# Fitting a nanobody to the charged helices of a ferredoxin

A surface crowded with lysine, arginine and glutamate poses an awkward chemical problem. These side chains are flexible and comfortable in water, and where opposite charges intermingle, a binder residue that attracts one may repel its neighbour. The target here, a bacterial ferredoxin, presented such a site along its helices.

Target sequence: MDNDPFQSLVKKLKIKPGVKHIFLCADQRRAKCCSYEDGMKSWDYLKNRTAELVREEKINVLRTKANCLRFCFKGPIIVIYPDAVWYHSCTPVVIEKILERHIKQGKVVKEYEINLRFLGKK

Starting nanobody: EVQLVESGGGLVQPGGSLRLSCAASGSTSDIINMAWYRQAPGKGRELVAGIYFYGNKFYADSVKGRFTISRDNAKNTLYLQMNSLRPEDTAVYYCAFRAFIPDGDGVKNYWGQGTLVTVSS

Here is the predicted structure of the unmutated complex.
């Protein structure tokens, strides 16, 4: 177990059930949800800020740059799993609000939440 | 712009107390986070305590139960009450504010010049 490379990476990244994972659309070949520049500014902010939270405050959170989340309106777009909450207009300012309220306090930032309406309800 | 001036440092005996203040001036309406960092001789700068956007607070394990961070919105001032001081708390203490950039995108970090705290017999 202790010499297993997979378990070493799991320990290093602190992967466990329930850890929050932030996916941000950025670095897309076509700028559909937002400009390339805006997406990369938001990604750079998210990357640096989550690294600070892990290092300085010991808060376990993962992040991934997704080229496209297929939600091509009012970007940058973030989705957070396992919560399955989607956010629009994720500028660095909005990302900071999400980190402080959603990641640290478990509370959705309602102002920027994408309201999902599911087809098939009676 | 935000300008930060720390005060309240000095020499204190082990077990003593000090209260650090950080006065903020300038365009302070866009401040997101406020924090105290410290840097001991020969060591890197470390986060001591913070007050964040929604009022949530953080304390480093080494200071929990001894230090209290607070703010006075009317005076636009950040405080660090340091009790039960130890020689290991000897450092230059810096306040840091993170603020939104009004005409741009993103955020900017502002640092004070620091105030020295020495805990020695």

All structures and binding effects described here were computed, not measured. A script made each variant from the running best, placing replacements in the nanobody's binding loops, CDR1 to CDR3. Numbering is sequential along each chain and follows no antibody scheme.

## 1. F100Y

This replacement added a hydroxyl to Phe100 in CDR3, whose contacts were unknown because the starting nanobody could not be placed reliably. Predicted binding was stronger, and the variant became the running best. Tyr100 lay against the target's Pro92 and Val93. That nonpolar pair plausibly suited a ring, although it did not explain the hydroxyl's benefit.

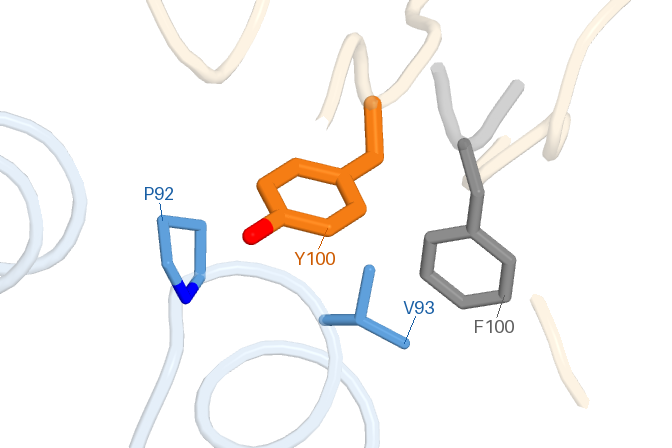
F100Y beside target Pro92 and Val93, with the old side chain gray, the new one orange and target residues blue. Here and below, any dashes link polar atoms that lie close in one sampled model; the text follows the consensus of the predictions, so the two can differ.

## 2. Y54F and G106D

Tyr54 in CDR2 had rested against target Lys97 and Arg101, while Gly106 in CDR3 grazed target Lys41. The variant came out far behind in the prediction. No reliable binding arrangement remained, leaving no contacts to explain the loss.

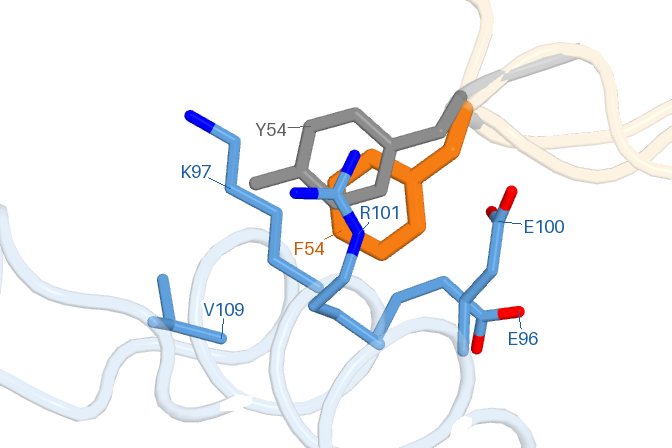
Y54F overlaid on the earlier pose, near target Lys97, Glu100 and Arg101.

## 3. N33K and Y52R

Asn33 in CDR1 had hydrogen-bonded to target Glu96. Tyr52 in CDR2 had done likewise with target Glu57 while touching Glu100. Computed binding fell steeply, and the nanobody's placement became uncertain. Nearby glutamates did not guarantee a welcome for positive charges, perhaps because the tyrosine's shape mattered more.

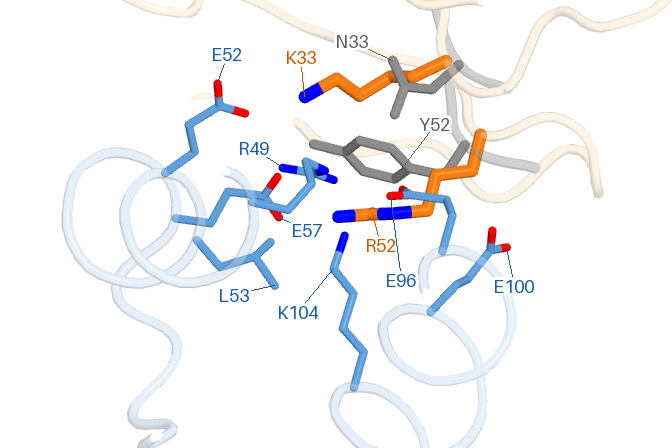
Y52R and N33K overlaid on the earlier pose, near target Glu57, Glu96 and Glu100.

## 4. I32L and D105N

Ile32 in CDR1 had touched target Val93 and Glu96, and Asp105 in CDR3 had skimmed target Lys41. Predicted affinity was essentially unchanged, so neither replacement was kept. Leu32 met target Tyr45 and Val93, Asn105 stayed marginal, and the binder's Pro102 gained a backbone hydrogen bond to target Lys41. Gains and losses may have cancelled.

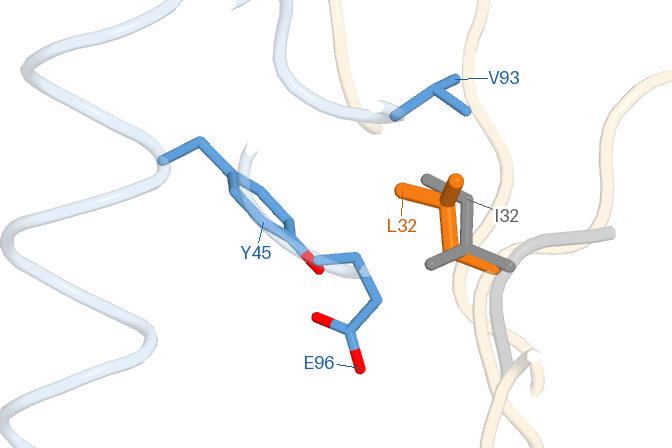
I32L beside target Tyr45, Val93 and Glu96.

## 5. Y54W and F58N

In CDR2, Tyr54 had leaned on target Lys97 and Arg101, and Phe58 on target Glu57. Predicted binding was much weaker, with no dependable pose. Either crowding by tryptophan or the loss of the ring at position 58 could have been responsible.

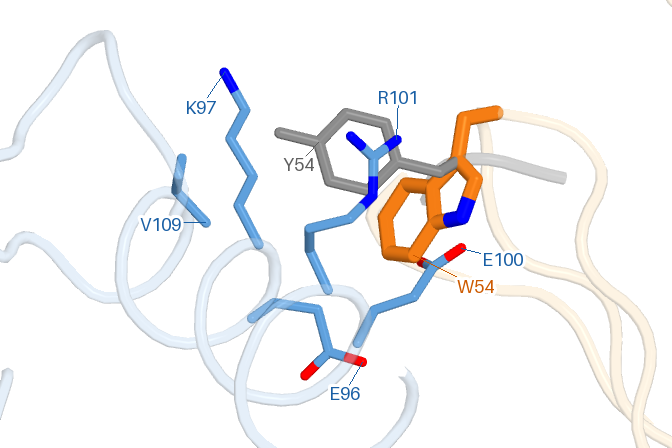
Y54W overlaid on the earlier pose, near target Lys97, Glu100 and Arg101.

## 6. Y100M and G104S

In CDR3, Tyr100 had covered target Pro92 and Val93, while the backbone of Gly104 hydrogen-bonded to target Lys41. Computed binding dropped sharply, and the complex became poorly defined. Methionine may have been a poor substitute for a flat ring, or serine may have restricted the loop.

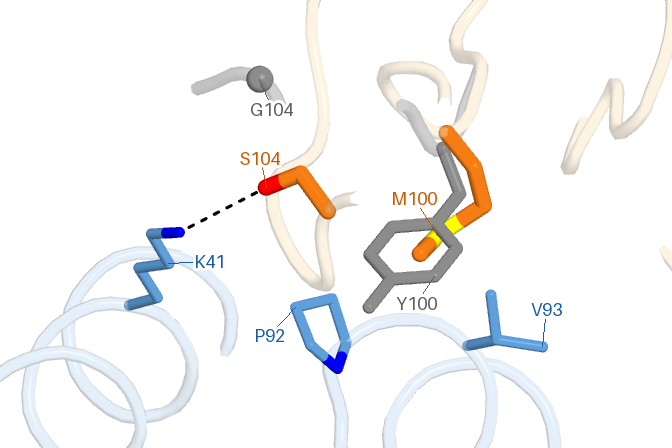
Y100M and G104S with target Lys41, Pro92 and Val93.

## 7. F53M and Y54F

The CDR2 neighbours Phe53 and Tyr54 had both touched target Lys97, with the tyrosine also reaching Arg101. This pair came out ahead in the prediction and was carried forward. Met53 spread across target Val93, Glu96 and Lys97, and Phe54 added target Glu100 to the tyrosine's partners. Both may have fitted the carbon-rich stems of the charged side chains better, though their contributions were not separated.

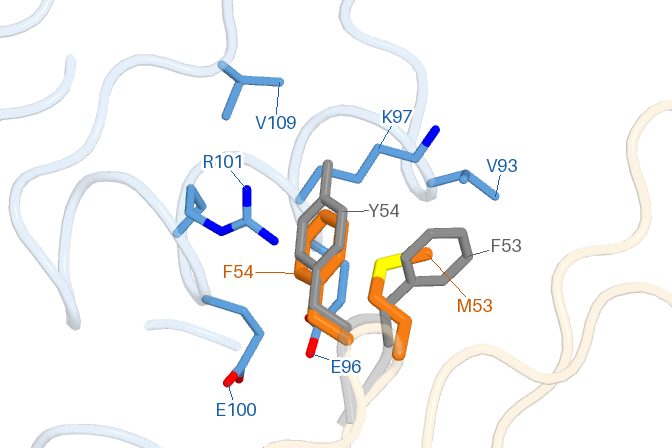
F53M and Y54F against target Val93, Glu96, Lys97, Glu100 and Arg101.

## 8. F58K

Lysine took the place of Phe58, which had rested on target Glu57. Predicted affinity was far lower, and no trustworthy pose emerged. Despite the opposite charge nearby, a flexible lysine apparently could not replace the ring's packing.

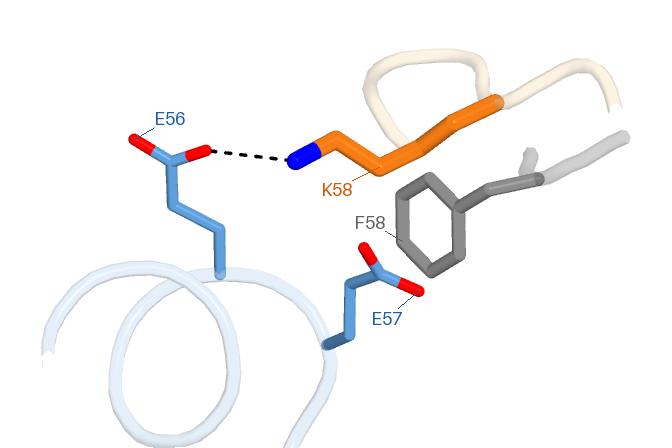
F58K near target Glu56 and Glu57.

## 9. N33Y and M53L

The binder's Asn33 had hydrogen-bonded to target Glu96, and Met53 had spanned target Val93, Glu96 and Lys97. Computed binding went down. Tyr33 lay against target Arg49, while Leu53 kept only Lys97 of the old partners and made a backbone hydrogen bond to target Glu100. The binder's Tyr52 gained contacts, but its Ile32 lost target Glu96. Reduced coverage around that glutamate may have outweighed the gains.

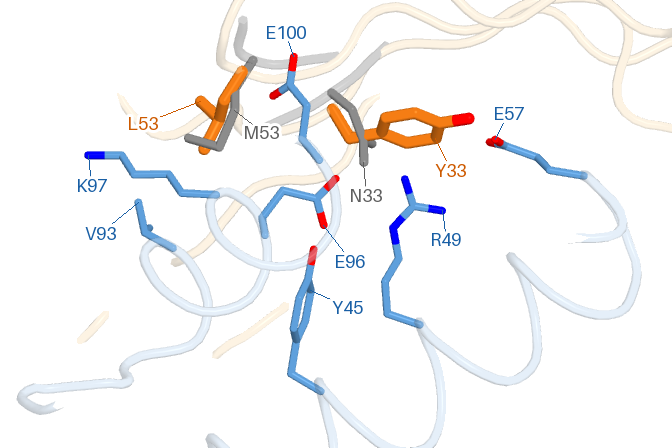
M53L and N33Y near target Arg49, Val93, Glu96, Lys97 and Glu100.

## 10. N56R and F58Y

In CDR2, Asn56 had hydrogen-bonded to target Glu100, and Phe58 had touched target Glu57. The prediction put this variant far behind, without a settled pose. Both side chains grew, so crowding was possible, as was repulsion between the arginine and target Lys104.

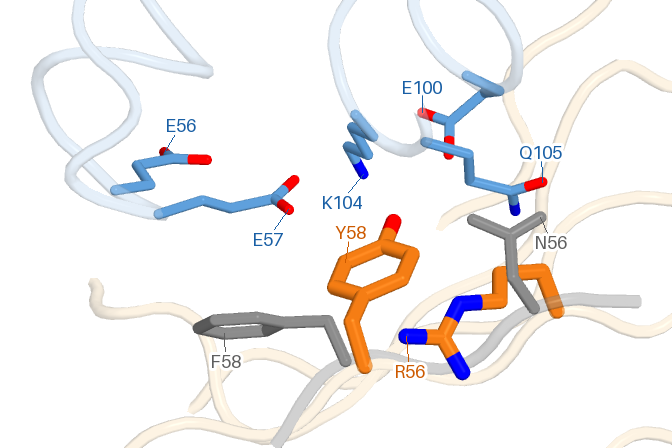
N56R and F58Y overlaid on the earlier pose, near target Glu57, Glu100 and Lys104.

## 11. Y52W and Y100D

The binder's Tyr52 had engaged target Glu57 and Glu100, and its Tyr100 had covered target Pro92 and Val93. Predicted binding weakened greatly, and the nanobody could no longer be placed with confidence. Tryptophan removed a hydrogen-bonding hydroxyl and aspartate brought charge to a nonpolar patch; either might have been costly.

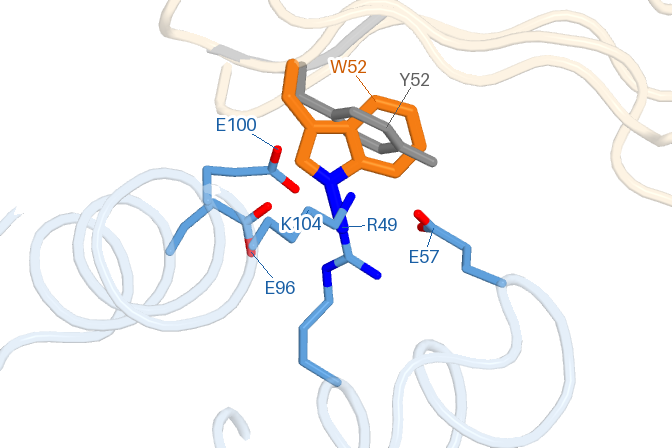
Y52W among target Arg49, Glu57, Glu96 and Glu100.

## 12. F54S and R98K

Phe54 had lain across target Lys97, Glu100 and Arg101. Arg98 in CDR3 had formed a salt bridge with target Glu52, touching the target's Tyr45 and sitting near its like-charged Arg49. Computed binding plunged, leaving the interface uncertain. Serine probably offered too little packing surface, and lysine may have lacked arginine's reach.

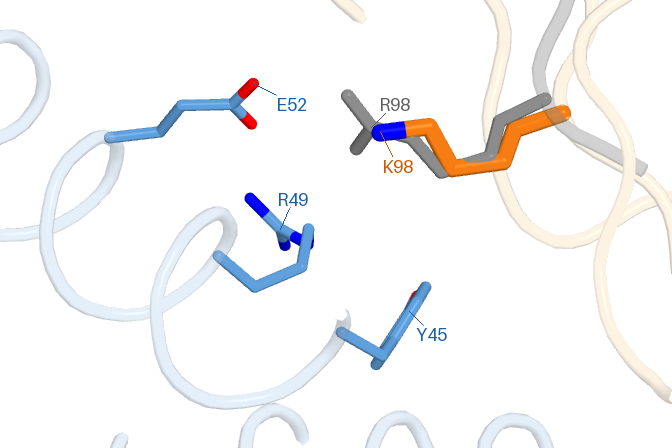
R98K beside target Tyr45, Arg49 and Glu52.

## 13. F54N and R98K

Here asparagine replaced the ring over target Lys97, Glu100 and Arg101, and lysine again replaced the arginine paired with target Glu52. Predicted affinity was much lower, with no reliable pose. Because this variant shared R98K with the previous one, the cost of a small polar residue at position 54 remained unresolved.

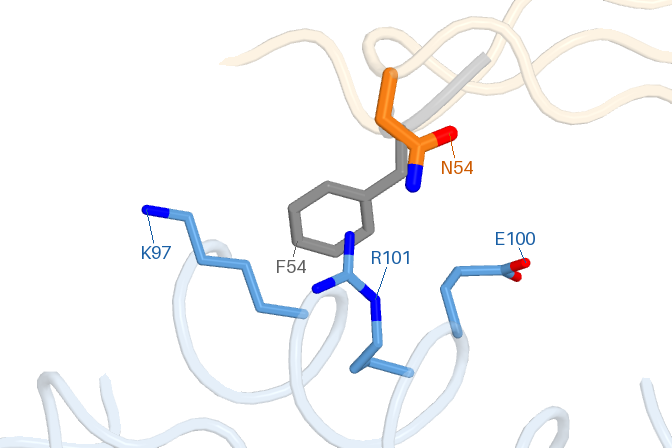
F54N overlaid on the earlier pose, near target Lys97, Glu100 and Arg101.

## 14. I32L and F58H

Ile32 had contacted target Tyr45, Val93 and Glu96, and Phe58 had rested on target Glu57. Computed binding went up, making this the running best. Leu32 additionally reached target Pro92, and His58 kept the Glu57 contact. Elsewhere, the binder's Asn33 gained a hydrogen bond to target Tyr45, while its Tyr52 lost one to Glu57. I32L had brought no net gain in variant 4, suggesting that a compact polar ring helped beside the glutamate, but the background and accompanying replacement differed.

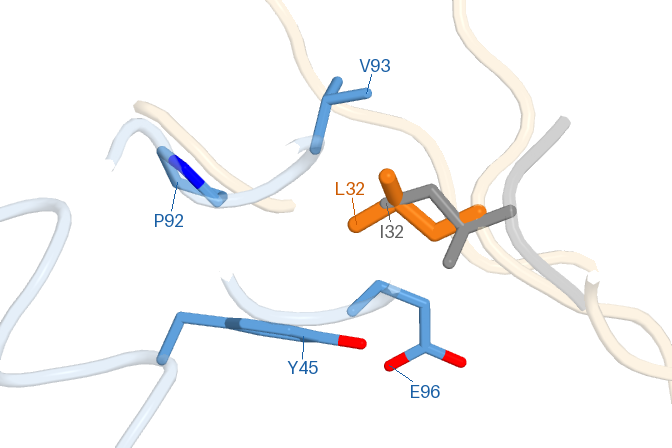
I32L against target Tyr45, Pro92, Val93 and Glu96.

## 15. G104S

Gly104, whose backbone had hydrogen-bonded to target Lys41, was now replaced alone. Predicted binding was weaker. That bond survived and the binder's Tyr52 regained target Glu57, so the contacts did not explain the decline. The loop may have preferred a backbone shape more accessible to glycine.

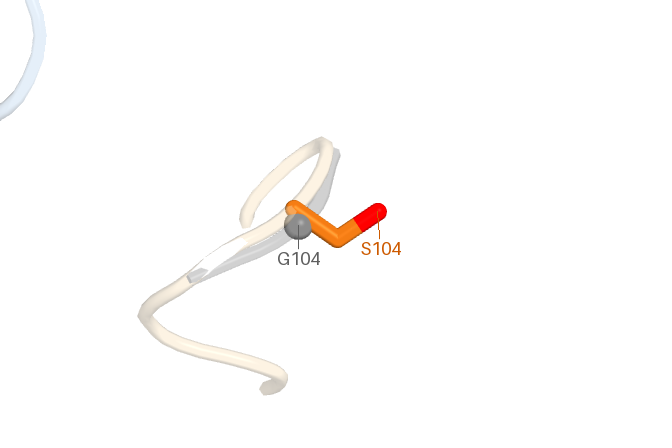
A close-up of G104S in the nanobody.

## 16. N33R and N56S

Asn33 had hydrogen-bonded to target Tyr45 and Glu96, and Asn56 to target Glu100 and Gln105. Predicted affinity was higher, and both replacements joined the running best. Arg33 only brushed target Glu52, whereas Ser56 hydrogen-bonded to target Glu100 and Lys104. Nearby packing shifted, with Phe54 reaching target Glu96 and His58 target Glu56. The smaller serine may have let CDR2 settle better, but neither replacement was tested alone.

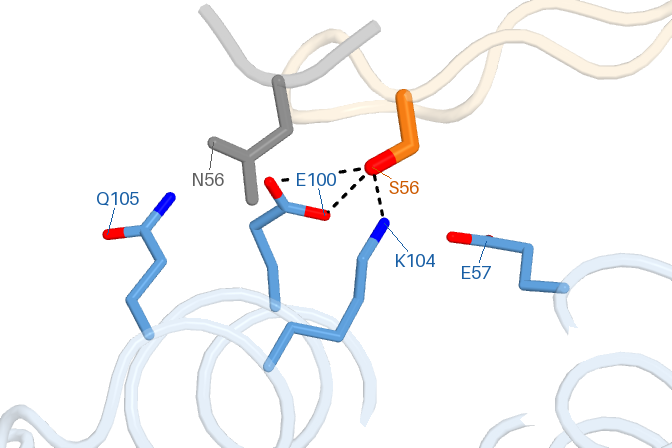
N56S near target Glu100, Lys104 and Gln105.

## 17. G104S and G106D

Both CDR3 glycines had met target Lys41, Gly104 through a backbone hydrogen bond and Gly106 only lightly. The variant came out behind in the prediction. Ser104 kept the bond and Asp106 formed a salt bridge with that lysine, but the binder's Asp30, Leu32 and Met53 lost contacts on the target's Pro92 and Val93 patch. Serine alone had already been unfavourable, so the aspartate's own effect was unclear.

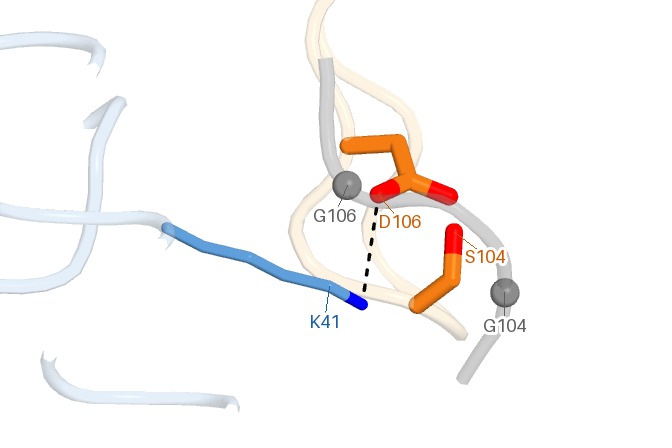
G104S and G106D beside target Lys41.

## 18. A99L and G106D

In CDR3, Ala99 had made no lasting target contact, and Gly106 had grazed target Lys41. Computed binding declined. Leu99 found no steady partner, Asp106 again paired with the lysine, and the same nonpolar contacts disappeared. The binder's Tyr37 and Leu47 reached target Glu56, suggesting a shift that traded away more valuable packing.

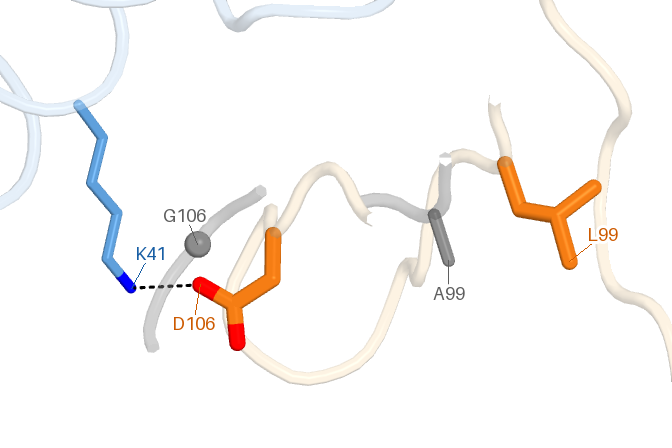
G106D and A99L with target Lys41.

## What this target wants from a binder

The best design was variant 16, with far stronger predicted binding than the start and a confidently modelled interface. It carried I32L, N33R, F53M, Y54F, N56S, F58H and F100Y.

Final sequence: EVQLVESGGGLVQPGGSLRLSCAASGSTSDILRMAWYRQAPGKGRELVAGIYMFGSKHYADSVKGRFTISRDNAKNTLYLQMNSLRPEDTAVYYCAFRAYIPDGDGVKNYWGQGTLVTVSS

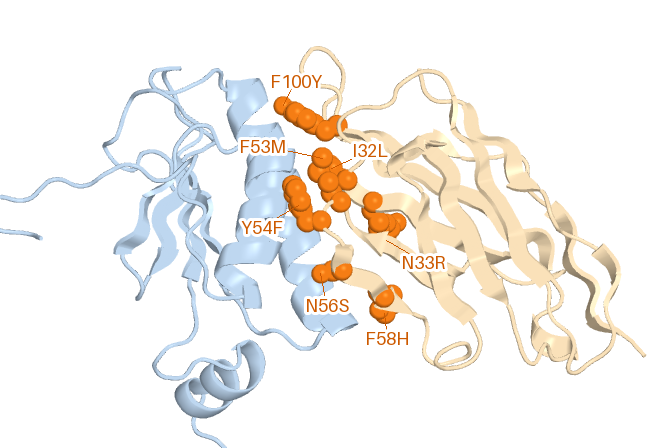
The final complex, with the target pale blue, the binder pale orange and side chains that differ from the start as orange spheres.

The predictions favoured covering the target's Tyr45, Pro92 and Val93 with nonpolar or aromatic side chains, supplied by the binder's Leu32, Met53, Tyr100 and Val107. Over the charged helices they favoured rings: Phe54 against target Glu96, Lys97 and Glu100, His58 against target Glu56, and Tyr52 hydrogen-bonding to target Glu52 and Glu56. Completing the interface were a small polar Ser56 linking target Glu100 and Lys104, Arg98 paired with target Glu52, and a flexible Gly104 beside target Lys41.

The predictions disfavoured serine at binder position 104, lysine at 58, and the paired replacements that removed a ring at 52, 54 or 100. On this site, an opposite charge nearby appeared to be a poor reason to give up good packing.